A minibinder against a RING-type domain-containing protein

The starting design was a 63-residue helical minibinder that lay against its target with two of its three helices. That target was a RING-type domain-containing protein from Percomorphaceae. Every structure and binding effect described here was predicted by computer; none was measured at the bench.

Target sequence: MDWFHCNQCFKKSGSKFAVSSCGHISCEACVKSKQCSTCGVACSYLPITDQMKPQEKVFFMDPGKLIQARMENIAQVCPICASCLTSWRRFHRSLREQLSELRRENGELKKQLSELRRENGEMKKQLLELQRETAELKKPLSQRRASVKKNLSFPHVEFLNTLHFFLLCATGFSRTIPNYWVSISLHL

Starting binder: PRVTRVSMIRAQYRQLRERGLSGLALQYGVVAASIALDQTSDPDELDEIRRFLEEVARDYAAS

This is the structural model for those sequences.
Amino acid sequence: MDWFHCNQCFKKSGSKFAVSSCGHISCEACVKSKQCSTCGVACSYLPITDQMKPQEKVFFMDPGKLIQARMENIAQVCPICASCLTSWRRFHRSLREQLSELRRENGELKKQLSELRRENGEMKKQLLELQRETAELKKPLSQRRASVKKNLSFPHVEFLNTLHFFLLCATGFSRTIPNYWVSISLHL
Amino acid sequence: PRVTRVSMIRAQYRQLRERGLSGLALQYGVVAASIALDQTSDPDELDEIRRFLEEVARDYAAS
Repeated sequence: MDWFHCNQCFKKSGSKFAVSSCGHISCEACVKSKQCSTCGVACSYLPITDQMKPQEKVFFMDPGKLIQARMENIAQVCPICASCLTSWRRFHRSLREQLSELRRENGELKKQLSELRRENGEMKKQLLELQRETAELKKPLSQRRASVKKNLSFPHVEFLNTLHFFLLCATGFSRTIPNYWVSISLHL
Repeated sequence: PRVTRVSMIRAQYRQLRERGLSGLALQYGVVAASIALDQTSDPDELDEIRRFLEEVARDYAAS
């Protein structure tokens, strides 16, 4: 029964909750004697527990389930309400299907992010190695000849080509990924 | 003042409003009030339900 939170501290779980006579919900830490912790008016509290009367407990259940159950009861006595319930069920099924597709796409994007993180790690390693080689090139020329030979065999050109390719991919990927995440955030 | 069925409905309704779930809050408020109407014959509770529905109407008249 987690379809509410404390009005004062916004805690959703890990506490006992109570509802006030003035219409607010408080956790155990925020409950005050004879006063609402949210609005300050004189009030009393009733614990919200699994032992609560079924007639009262329904008001703290999933709001969507409460609405659906009521529409089902009404549909038994009215053909128009039965048609409305059918439409609601189709809508709810469509949303569930959309959520499933978004979860699949999110999993694919997480895979791509993991791949990019691995590639970034490799580039960081290559950058650190180039930094060490640059430091070697700052030494006297006699030592530089041995280091320059080794540095020339290091694929510096290959690294730049890889970085150029990565930046081209990231530019296209970046434009797509941010817009997609913004769309998901707006719908959740 | 004592905690009533209407106090419970009002508490959940307000939280749905505060979360920005305006459509769900309206549907919940109306449905929960209809359940309370079916459960009661007490004139004081009927008046409480009326006052709650007036609160809902005021909240949505400003939109």

At the binder's N-terminus, Val3 rested among target residues Val19, Ser20, Ser21, Tyr45 and Leu46. In the first helix, Met8 lay against the target's Met52, Glu56 and Phe60, while Gln15 hydrogen-bonded to its His5 and Asn7. The second helix ran along the target's Phe59, Pro63, Leu66, Ile67 and Arg70. A script chose the swaps, and each round was compared with the best binder so far, the working design.

Round one tried Arg50Ala. With this swap adopted, the target was predicted to be held about equally tightly. Position 50 sat in the binder's third helix, and neither side chain made lasting contact with the target. Both residues suit a helix, which may explain the tolerance. Arg50 stayed.

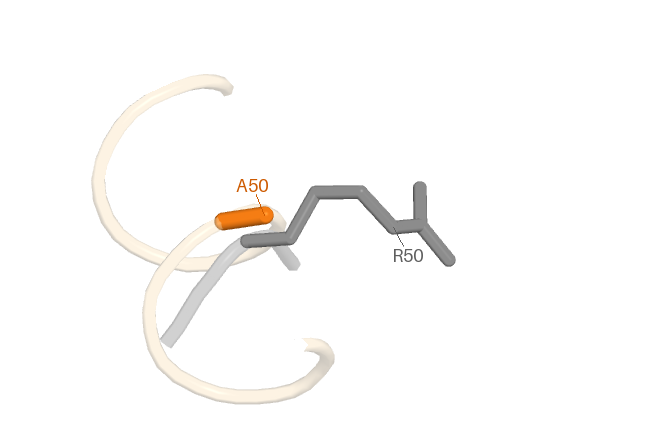
Arg50Ala, with no target residue near enough to draw; close-ups show the old side chain in gray, the new one in orange and target residues in blue. Here and below, any dashes link polar atoms that lie close in one sampled model; the discussion ignores those that don't recur across predictions.

In round two the change was Tyr28Glu, and the modelled hold was neither tighter nor looser. From the second helix, the tyrosine had leaned on the target's Pro63 and Leu66 and hydrogen-bonded to the backbone of Phe59. Glutamate kept only Leu66 of these, but formed a salt bridge with target Arg70. Some first-helix contacts shifted too. The charge pair plausibly made up for the lost ring, and the working design kept Tyr28.

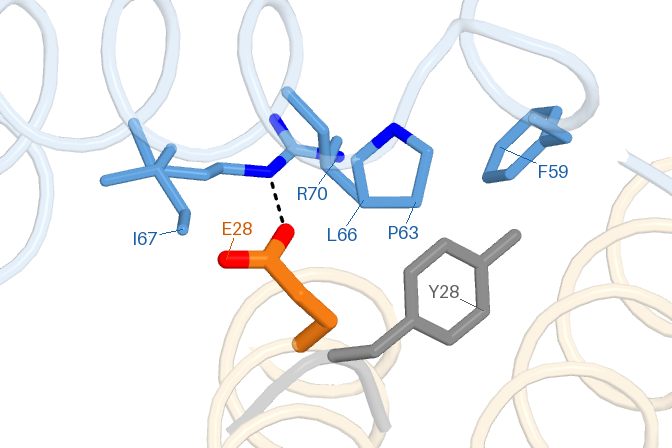
Tyr28Glu with target residues Phe59, Pro63, Leu66, Ile67 and Arg70.

Round three brought Ala61Arg, whose predicted effect on binding was positive. Near the end of the third helix, neither alanine nor arginine touched the target consistently, so the contacts did not explain the gain. Arg61 entered the working design.

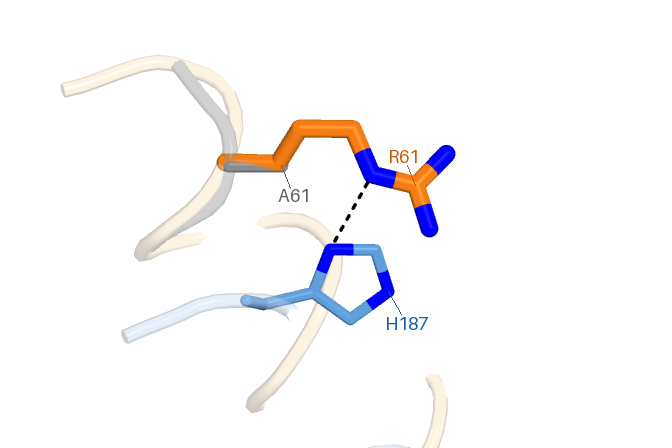
Ala61Arg near target His187, with the old binder laid onto the new pose.

Round four tested Leu24Phe. Once it was in the sequence, the computed affinity was lower. Leucine, in the second helix, had rested on the target's Pro63, and phenylalanine reached Gly64 and Ile67 as well. Touching more of the target did not help, perhaps because the rigid ring fitted less comfortably. Leu24 was retained.

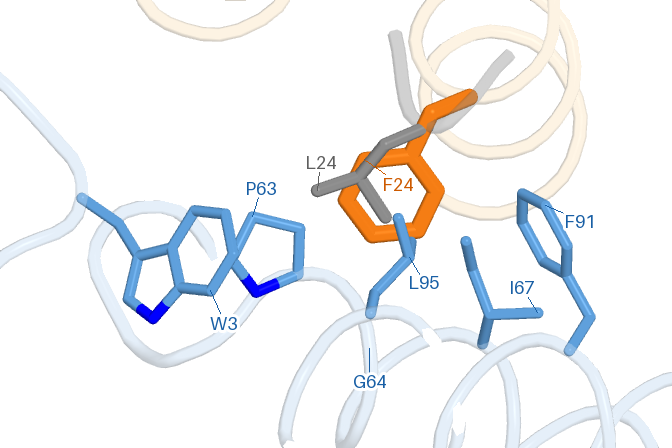
Leu24Phe with target residues Trp3, Pro63, Gly64, Ile67, Phe91 and Leu95.

As for Ala33Leu, in round five, predicted binding suffered. This second-helix position had no persistent target contact before or after. Elsewhere, however, binder Val3 lost touch with target Val19, and binder Ser7 lost its hydrogen bond to the backbone of target Ser21. The extra bulk may have disturbed the binder's own packing and shifted its N-terminal end. The swap was dropped.

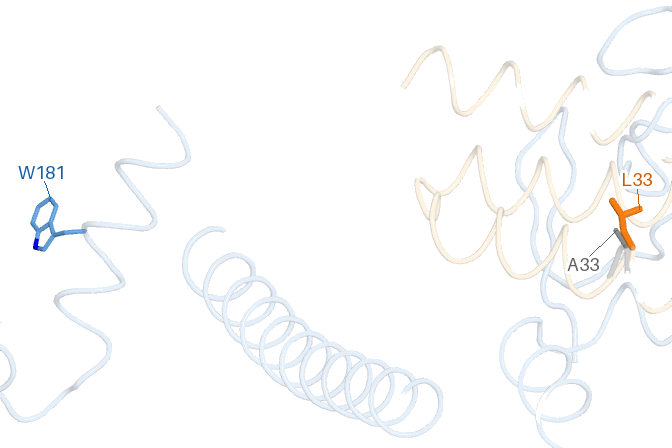
Ala33Leu with target Trp181.

Round six was Gln27Asn. With it in place, the target was expected to be held far more weakly. In the working design, this second-helix glutamine lay against the target's Ile67. The variant settled into a different pose, with asparagine hydrogen-bonded to the backbone of target Val58 and Met61 and lying against Phe59 and Pro63. Asparagine favors helices less than glutamine does, but the cause of the rearrangement was unclear. Gln27 remained.

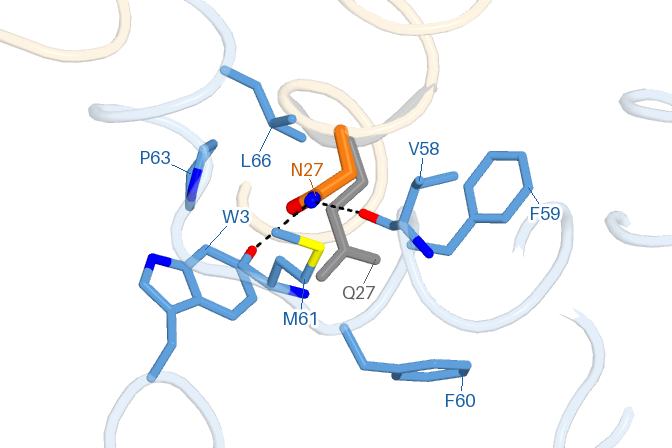
Gln27Asn with target residues Trp3, Val58, Phe59, Phe60, Met61, Pro63 and Leu66, the old binder laid onto the new pose.

In round seven the change was Arg50Val, and the computed hold was looser. Like arginine, valine made no lasting target contact, though binder Met8 slipped away from target Met52. Since alanine had been tolerated here, losing the charge was an unlikely cause. A likelier one was that valine, branched close to the backbone, suited the third helix poorly. The working design kept its arginine.

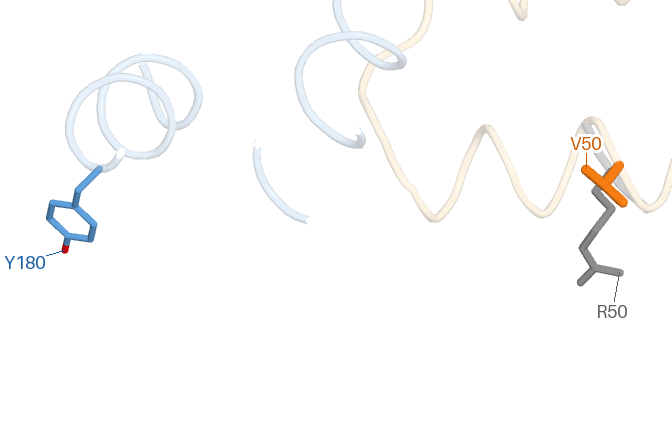
Arg50Val with target Tyr180.

Round eight paired Gln12Gly with Thr40Ser, and their joint effect on predicted binding was positive. In the first helix, Gln12 had hydrogen-bonded to the backbone of target Trp3, a residue that glycine only grazed. Binder Arg19 now bonded to that backbone, Leu16 settled against Trp3, and Arg14 gained a hydrogen bond to target His24, although Arg10 left target Gly23. Position 40, in a loop, had no regular target contact either way. Removing the glutamine may have let the helix sit closer, but neither swap was tested alone, so neither could take the credit. Both were carried forward.

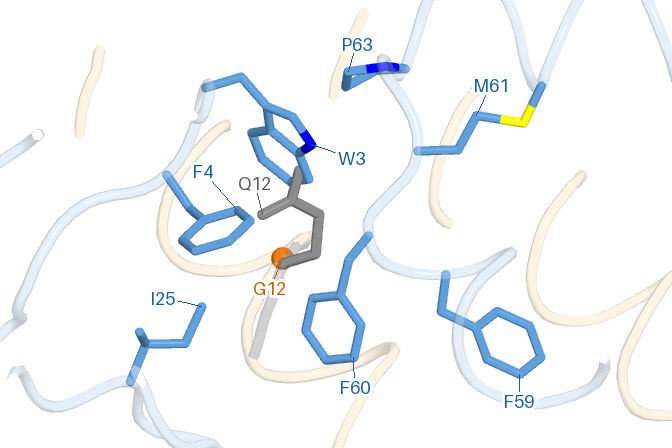
Gln12Gly with target residues Trp3, Phe4, Ile25, Phe59, Phe60, Met61 and Pro63.

Round nine introduced Ile35Glu, after which the expected affinity was much lower. From the second helix, isoleucine had nestled among the target's Val58, Phe59, Leu66 and Arg70. Glutamate gave up that packing and merely brushed Arg70, and binder Gln39 lost its hydrogen bond to the backbone of target Gln55. Contacts gained along the first helix did not compensate. This largely hydrophobic patch apparently needed a nonpolar partner, even with an arginine beside it. Ile35 stayed.

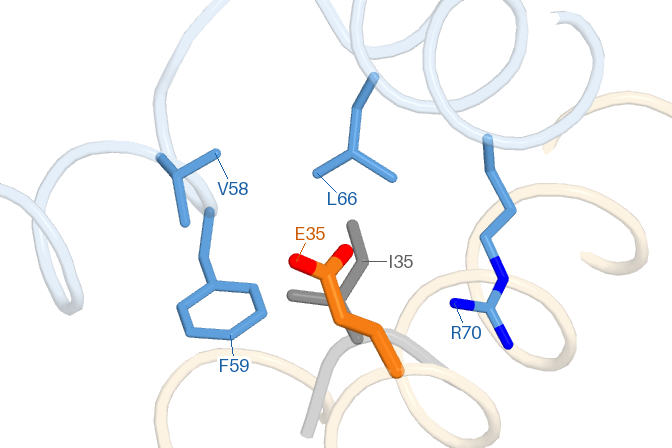
Ile35Glu with target residues Val58, Phe59, Leu66 and Arg70.

When it came to Val3Gly and Arg5Trp, made together in round ten, modelled binding suffered badly. The binder's valine had lain against target Ser20, Ser21, Tyr45 and Leu46, and glycine held on to none of them. In the first helix, tryptophan rested on target Phe59 as arginine had. Binder Tyr28 picked up target Trp3, while the bond from Ser7 to target Ser21 vanished. Losing the valine anchor was a reasonable suspect, though the tryptophan could also have contributed. Neither swap was kept.

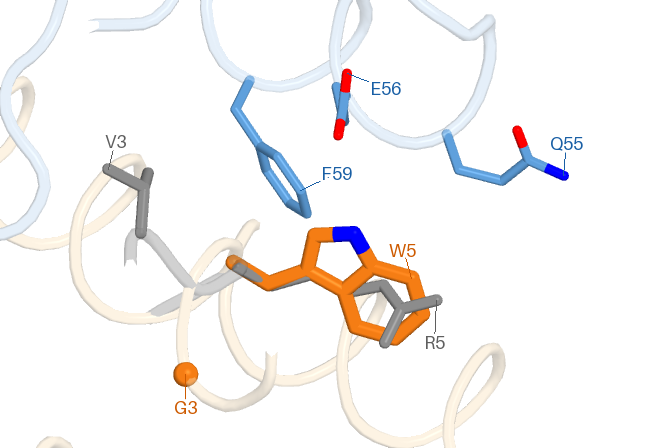
Val3Gly and Arg5Trp with target residues Gln55, Glu56 and Phe59, the old binder laid onto the new pose.

Round eleven tried Val3Tyr. With this swap, the target was predicted to be held more weakly. Tyrosine kept the target's Ser21 and Leu46 and made a backbone hydrogen bond to Ser44, but let go of Ser20 and Tyr45. Despite new packing by binder Pro1, Met8 and Tyr28, the Ser7 hydrogen bond was again missing. Taken with the previous round, this suggested a site sized for a compact hydrophobic side chain. Val3 was retained.

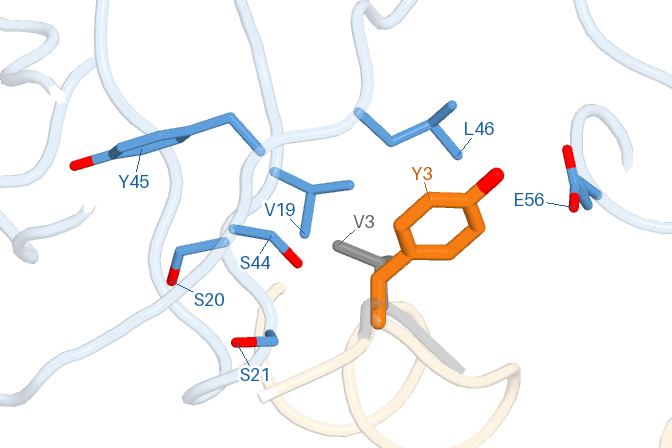
Val3Tyr with target residues Val19, Ser20, Ser21, Ser44, Tyr45, Leu46 and Glu56.

In round twelve the change was Leu16Gln, and the modelled hold was looser. From the first helix, leucine had spanned the target's Trp3 and Pro63, whereas glutamine touched only Pro63. Neighboring contacts rearranged: binder Glu18 gained a hydrogen bond to target His5, while Arg19 lost its own and moved away from the like charge of target Lys12. A polar amide was probably a poorer partner for the tryptophan and proline rings. Leu16 stayed.

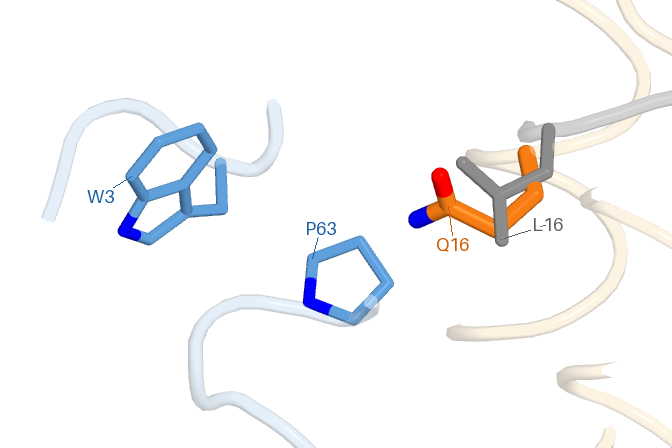
Leu16Gln with target residues Trp3 and Pro63.

Round thirteen tested Met8Lys, and its predicted effect on binding was strongly negative. This first-helix methionine had been tucked among the target's Met52, Glu56, Phe59 and Phe60. With lysine, the binder could not be placed reliably, so no new contacts could be read. Burying a charge in such oily surroundings was presumably too costly, even near a glutamate. The swap was discarded.

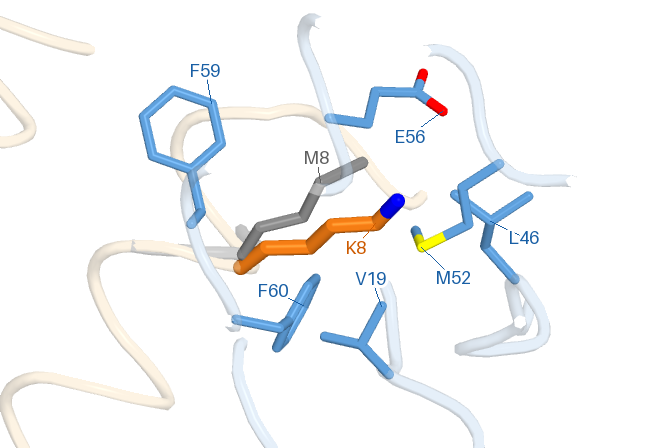
Met8Lys with target residues Val19, Leu46, Met52, Glu56, Phe59 and Phe60, the variant laid onto the earlier design's pose.

Round fourteen brought Leu26Gln. Once it was in the sequence, the computed affinity was higher. Neither residue at this second-helix position engaged the target consistently, although binder Met8 gained contact with target Leu46. A polar side chain may have suited a spot outside the interface, but the contacts offered little explanation. Gln26 joined the working design.

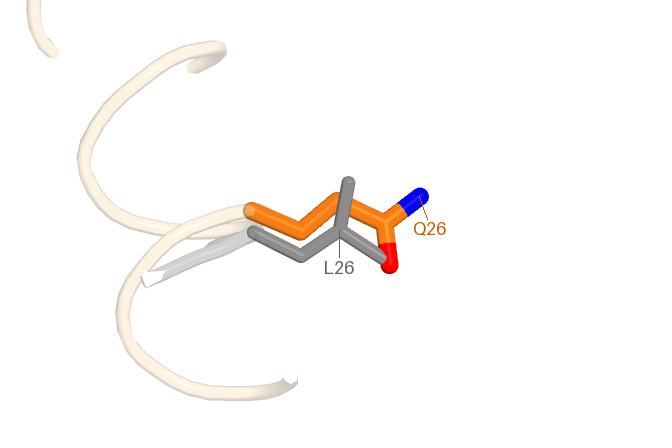
Leu26Gln, with no target residue near enough to draw.

As for Gln27Ser, in round fifteen, predicted binding was essentially unaffected. Glutamine by now touched the target's Ile67 and Trp88, and serine kept only Ile67. The Trp88 contact thus seemed dispensable, and shortness alone could not account for the earlier result with asparagine. The working design kept Gln27.

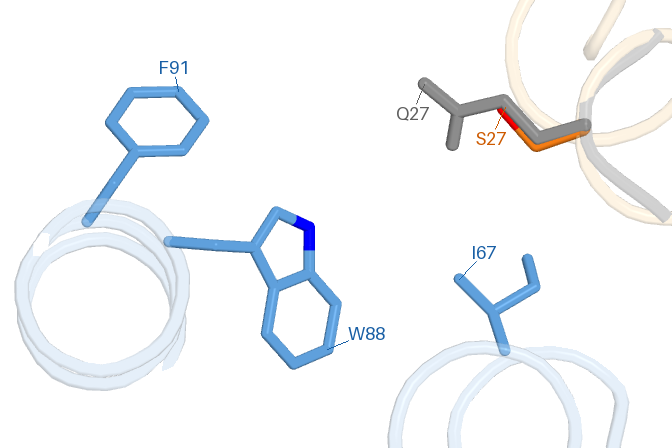
Gln27Ser with target residues Ile67, Trp88 and Phe91.

The best design overall was the one from round fourteen, carrying Gln12Gly, Leu26Gln, Thr40Ser and Ala61Arg. It was predicted to bind far better than the starting design, with a confidently modelled interface, although none of the new side chains made substantial contact with the target.

Final binder: PRVTRVSMIRAGYRQLRERGLSGLAQQYGVVAASIALDQSSDPDELDEIRRFLEEVARDYRAS

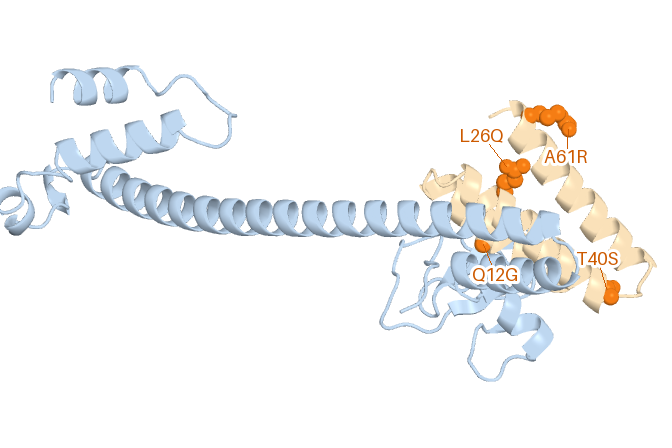
The whole final complex, with the target in pale blue, the binder in pale orange and the side chains that differ from the start as orange spheres.

So what did this target want from a binder? Above all, the predictions favored well-fitted nonpolar side chains: methionine at binder position 8 against target Leu46, Phe59 and Phe60, and isoleucine at 35 against Val58, Phe59 and Leu66. They also favored a compact valine at 3 beside target Tyr45 and Leu46, and leucines at 16 and 24 on target Pro63, with Leu16 reaching Trp3 too.

Around these anchors, the best model kept hydrogen bonds from binder Ser7, Arg14, Gln15 and Arg19 to the target's N-terminal region, and paired binder Ser34 and Asp38 with target Arg70, though those binder residues were never varied. Position 28 accepted tyrosine or glutamate, and 27 accepted glutamine or serine. Glycine at 12 was favored in company with serine at 40, as were Gln26 and Arg61 outside the main interface.

The predictions argued against burying a charge at binder positions 8 or 35, putting a polar amide at 16, or forcing an aromatic ring into 3 or 24. They likewise disfavored Gly3 together with Trp5, asparagine at 27, and, even without direct target contact, leucine at 33 or valine at 50.